# Mutating a minibinder against a Triticinae PfkB carbohydrate kinase domain

Target sequence: MVPCDISMSNLSAALQDVNLLYLDGYSHEMALSVGKQADLMKIPILVDAEPERTKTELEHLLDLSSYIVCSGKFPEKWTSISCIPSALLEILVQYPRARFVIATLGENGCMMLE

Starting binder, 76 residues: SVREALEELEETMELFEEELGPRSGLFMIDVRVEDEEDYRIVREFLARMREKGFDAHFEEVSENVVEILLRKRSSS

The target is a PfkB-domain carbohydrate kinase protein from Triticinae, and the sequence may cover only one domain. The binder's first strand pairs with the target strand at L20–Y22, near acidic D24 and E50. Its first helix covers a largely hydrophobic face including target Y22, L46, Y67, V69, F100 and I102.

All structures and binding effects here are computed, not observed. Each round mutates the incumbent, the best design so far. Residues belong to the binder unless assigned to the target.

## Round 1: E19V and S24N

E19V with S24N is likely an improvement in predicted binding, and becomes the incumbent. On the helix, E19 only grazes target M112, whereas V19 rests against target F100, a natural partner for a nonpolar side chain. In the loop, N24 keeps backbone hydrogen bonds to target N19 but drops those S24 makes to target D17 and L20. Nearby, L20 and R23 both gain contact with target L20. Better hydrophobic coverage may explain the gain, though neither mutation is isolated.

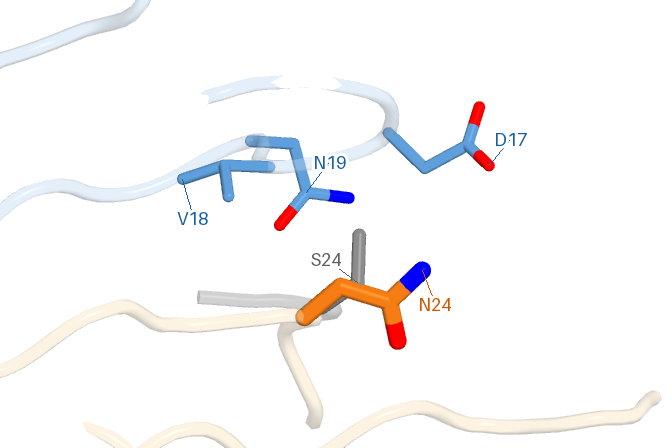
S24N near target D17, V18 and N19, with the old side chain gray, the new one orange and target residues blue. These views use one predicted model apiece and draw its polar contacts as dashes; some don't hold up in repeat predictions, and the text doesn't count them.

## Round 2: V19Y, L69E and R71E

V19Y, L69E and R71E probably leave the binder holding less tightly in the model, so the incumbent stays. Y19 trades target F100 for M112. On the third strand, E69 gives up leucine's contact with target C4 and I6, and E71 loses arginine's hydrogen bonds to the backbone of target A14 and Q16. Glutamate is poorly suited to nonpolar packing and cannot donate to backbone carbonyls.

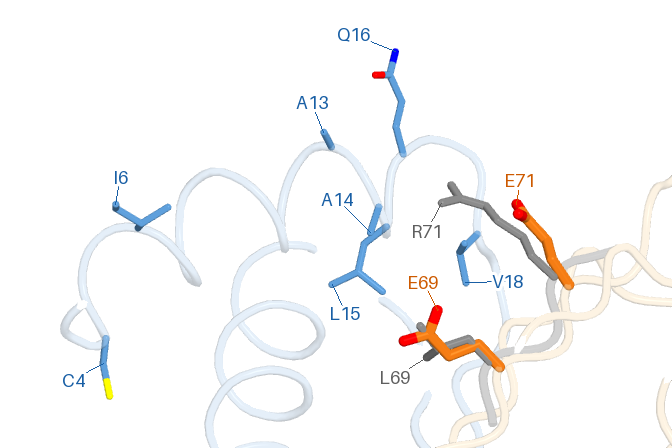
R71E and L69E beside target C4, I6, A13–Q16 and V18.

## Round 3: L26H, F27Y and D30E

Once L26H, F27Y and D30E are made, the predicted interaction is severely undermined, and the variant is dropped. All lie on the pairing strand, where the incumbent's L26 touches target V18 and L21, F27 meets target Y22, and D30 sits by target D24. The variant cannot be placed reliably, so its contacts are unknown. A polar histidine in leucine's hydrophobic niche is one possible cause.

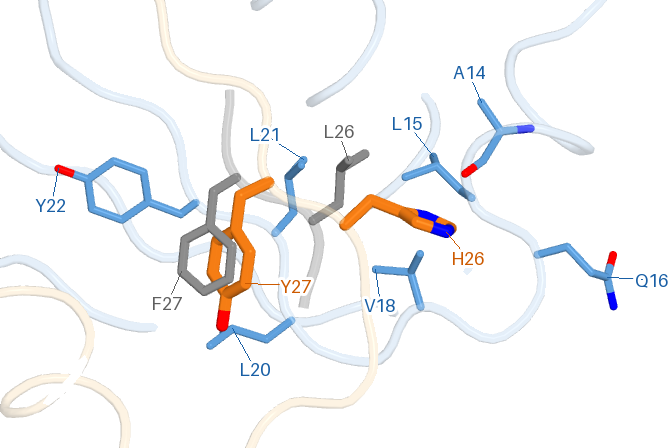
L26H and F27Y, laid onto the incumbent's pose, near target A14–Q16, V18 and L20–Y22.

## Round 4: L69V

All told, the L69V variant is predicted to bind about as well as the incumbent, which stays. The shorter valine loses steady contact with target C4 and I6. That contact therefore seems dispensable, suggesting that its loss alone does not explain round 2.

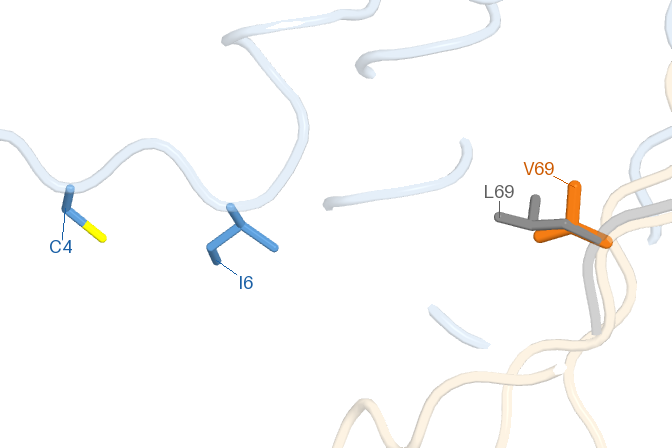
L69V next to target C4 and I6.

## Round 5: L20T, F27L and R71L

L20T, F27L and R71L sharply lower predicted affinity and are discarded. No trustworthy placement emerges for the variant. In the incumbent, L20 nestles among target L20, Y67 and F100, F27 lies against target Y22, and R71 bonds to the target backbone. The replacements shrink the hydrophobic side chains and remove a hydrogen-bond donor, and any of these could matter.

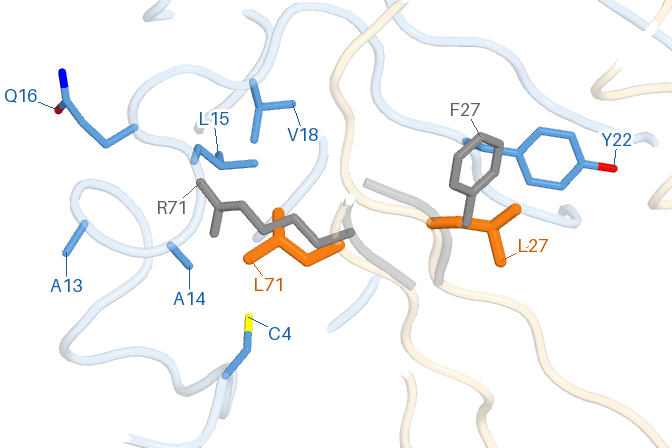
R71L and F27L with target C4, A13–Q16, V18 and Y22.

## Round 6: V19E and L20R

V19E with L20R is likely a setback for modelled binding, and is not kept. E19 touches target M112 instead of F100. R20 still reaches target F100 and forms a salt bridge with target E114, but abandons target L20 and Y67. F16 also loses target V69 and I102. The ion pair apparently fails to repay the lost hydrophobic packing.

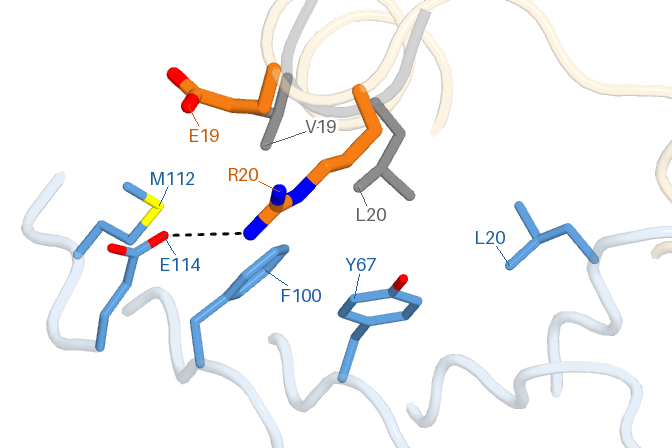
L20R and V19E among target L20, Y67, F100, M112 and E114.

## Round 7: F16Q, N24Q and E59D

F16Q, N24Q and E59D probably leave predicted binding about as tight, and the incumbent stands. F16 spans target L46, Y67, V69, F100 and I102, while Q16 touches only target L20. Q24 preserves the backbone bonds to target N19. On the second strand, D59 no longer sits close to the like-charged target D5. Either that relief and small packing gains elsewhere offset the lost ring, or F16 contributes less than its contacts suggest.

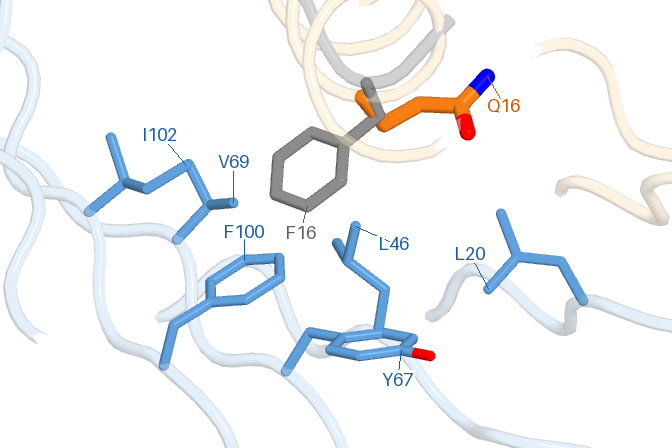
F16Q against target L20, L46, Y67, V69, F100 and I102.

## Round 8: F16L, R23A and E59D

With F16L, R23A and E59D in place, the computed interaction is roughly preserved, and the incumbent is unchanged. L16 covers a smaller patch, target Y22 and L46. A23 keeps contact with target L20 but not N19, and D59 again avoids target D5. Position 16 appears not to need an aromatic ring, at least alongside E59D.

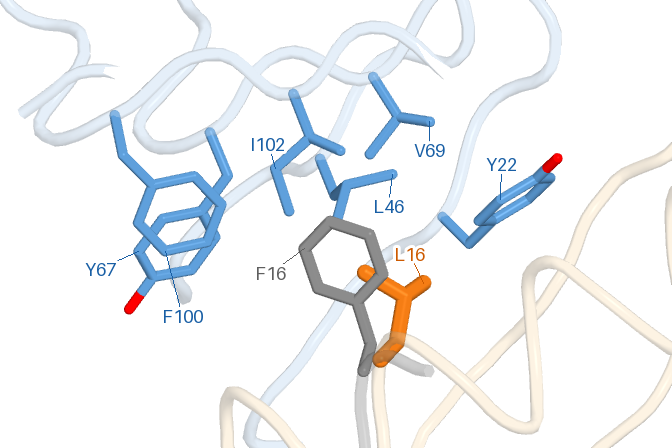
F16L beside target Y22, L46, Y67, V69, F100 and I102.

## Round 9: D30T, E59Q and V61Q

Overall, the D30T, E59Q and V61Q variant is predicted to bind more strongly, and becomes the incumbent. T30 retains the backbone bond to target D24 and the contact with target Y26, sheds a charge that opposes target D24, and hydrogen-bonds to target H28. Q59 replaces repulsion from target D5 with close contact and bonds to the backbone of target I6. Position 61 remains peripheral. Neutralizing acids that face acids is a plausible shared explanation.

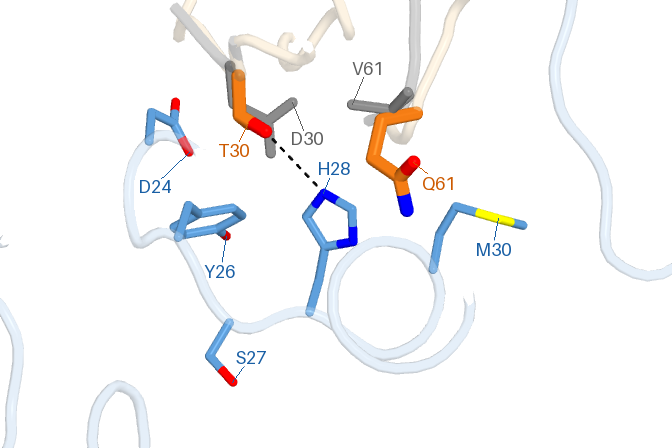
D30T and V61Q near target D24, Y26, S27, H28 and M30.

## Round 10: I29K

I29K raises predicted affinity and is carried forward. On the pairing strand, I29 leans against target Y22, whereas K29 lies along target D24 and forms salt bridges with target D24 and E50. This mutation stands alone, so the gain is its own, most likely through charge complementarity.

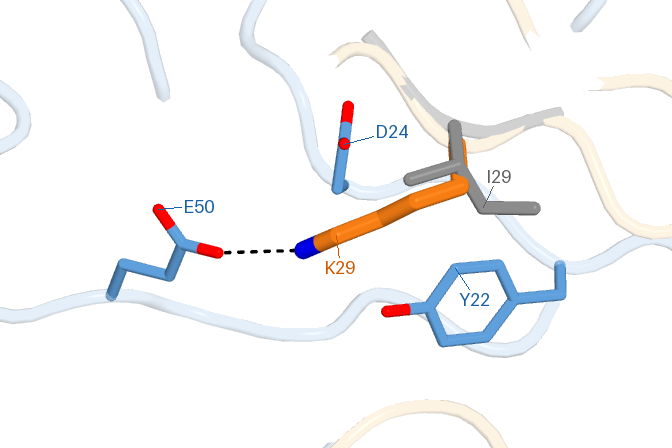
I29K with target Y22, D24 and E50.

## Round 11: F16I, M28I and E67R

Together, F16I, M28I and E67R are likely an improvement in computed binding, giving a new incumbent. I16 settles on target Y22 and L46, a smaller footprint than phenylalanine's. I28 loses target I6 but keeps target L21, L23 and V34 and the backbone pairing with target Y22. E67 only brushes target S27, while R67 lies against target M30. The contacts do not clearly explain the gain, although isoleucine's strand preference and a more positive charge could help.

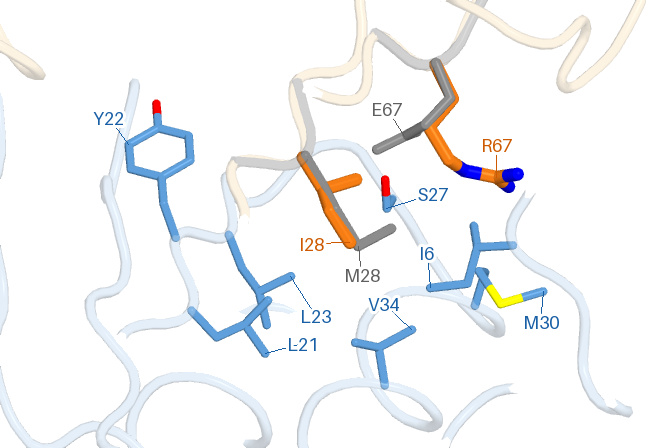
M28I and E67R around target I6, L21–L23, S27, M30 and V34.

## Round 12: L20F and K29L

L20F and K29L probably loosen modelled binding, and neither is kept. F20 holds leucine's contacts and adds target L46. L29 still touches target D24 but cannot form the salt bridge. Given round 10, the lost charge is the likelier cause, though the larger ring may also contribute.

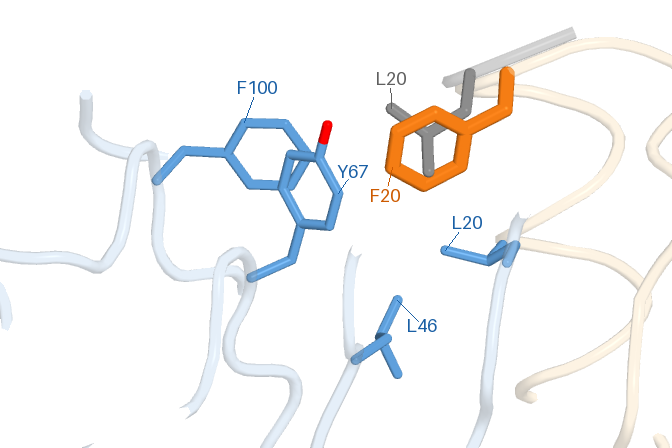
L20F among target L20, L46, Y67 and F100.

## Round 13: L26D and R71S

Once L26D and R71S are introduced, the predicted interaction weakens, so the incumbent remains. D26 maintains the backbone pairing but loses target L21, and puts a charge beside nonpolar target V18. S71 appears too short to replace arginine, which by now touches target V2 and bonds to the backbone of target P3 and A14. Strand pairing alone seems insufficient to preserve predicted affinity.

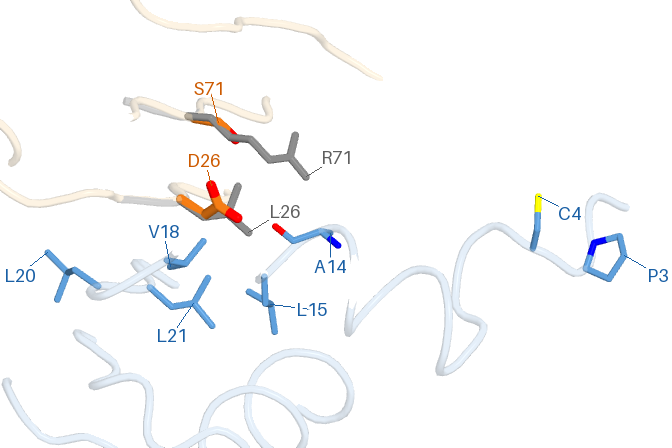
L26D and R71S near target P3, C4, A14, L15, V18, L20 and L21.

## Round 14: L9G, V19I and R23K

On balance, the L9G, V19I and R23K variant is expected to bind more weakly, and is set aside. I19 and K23 retain their predecessors' target partners, while G9 loses leucine's contact with target Y22. Glycine also tends to destabilize helices, making it the leading suspect despite added contacts elsewhere along the helix.

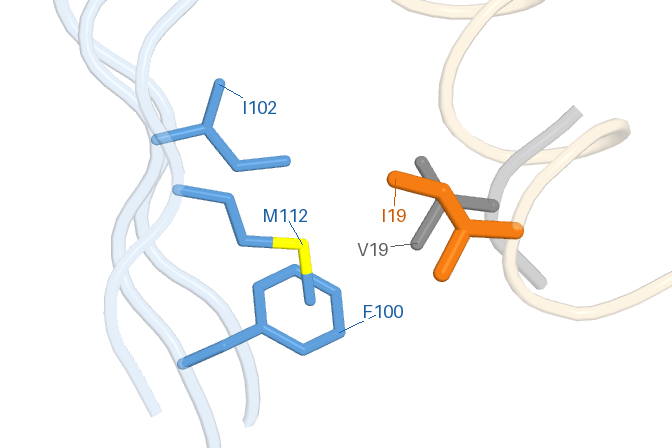
V19I against target F100, I102 and M112.

## Round 15: K29G and H57L

K29G and H57L lower predicted affinity and are not retained. G29 hardly reaches target D24, and the salt bridge disappears. On the second strand, L57 still touches target C4 but lacks histidine's hydrogen bonds to the backbone of target C4 and D5. Either polar loss could account for the decline.

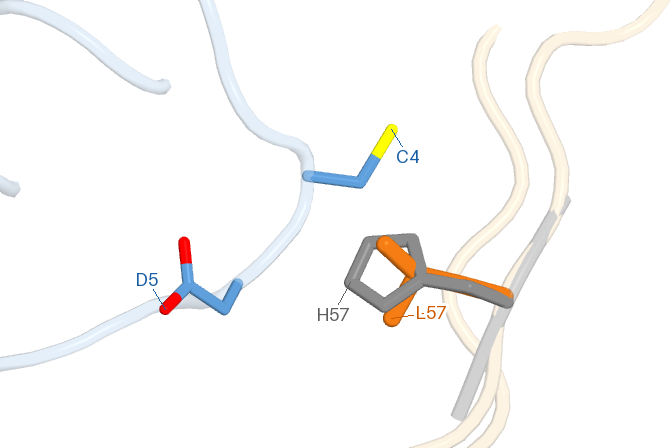
H57L beside target C4 and D5.

## Round 16: N24Y, L26W and Q59M

N24Y, L26W and Q59M are likely a setback for predicted binding, leaving the incumbent in place. Y24 keeps the backbone bonds to target N19 and adds side-chain contact. W26 reaches further, to target I6, A14, L15 and V34, but loses target V18, while I28 loses target L21. M59 forfeits the hydrogen bond to target I6. Crowding by tryptophan or that lost bond may outweigh the broader contact.

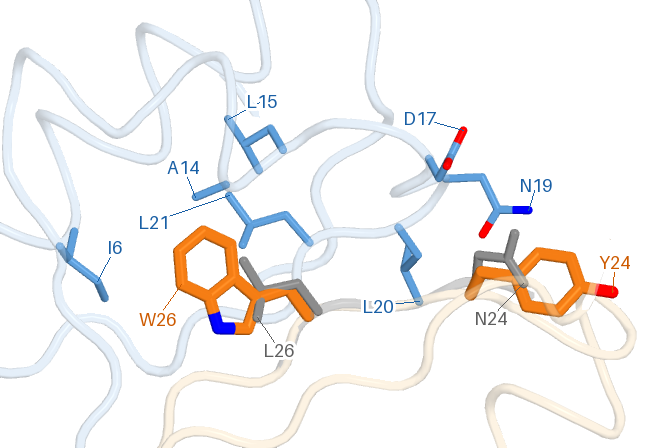
L26W and N24Y around target I6, A14, L15, D17 and N19–L21.

## The final design

The best design comes from round 11 and is predicted to bind far better than the start, with a confidently modelled interface. It carries F16I, E19V, S24N, M28I, I29K, D30T, E59Q, V61Q and E67R.

Final binder: SVREALEELEETMELIEEVLGPRNGLFIKTVRVEDEEDYRIVREFLARMREKGFDAHFQEQSENVVRILLRKRSSS

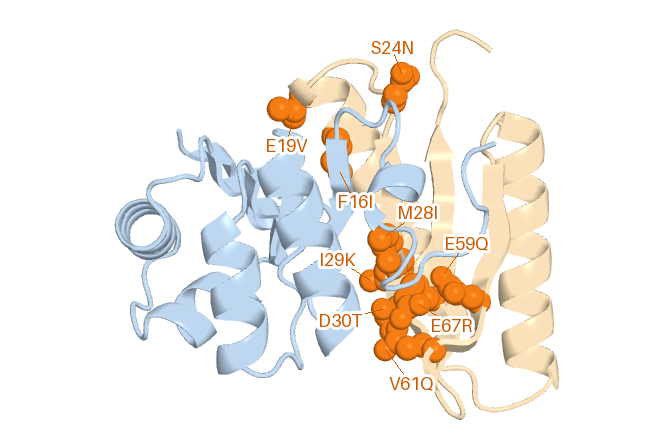
The final complex, with the target pale blue, the binder pale orange and side chains that differ from the start as orange spheres.

## What the target wants

The predictions favor a strand paired with target L20–Y22, with medium-sized hydrophobic side chains at binder positions 26 and 28 and phenylalanine at 27. At the acidic end of the site, they favor lysine at 29, the only gain isolated to one mutation, and neutral polar residues at 30 and 59.

On the helix, they favor aliphatic residues at 9, 19 and 20, covering target Y22, F100 and Y67. Positions 16 and 69 appear more tolerant. H57, Q59 and R71 hydrogen-bond to the backbone of the target's N-terminal region and seem worth keeping.

The predictions disfavor acids facing target D24 or D5, charges in the hydrophobic patches, glycine at contact positions, and polar or bulky replacements for L26. Most of this evidence comes from combined mutations, so individual assignments remain inferences.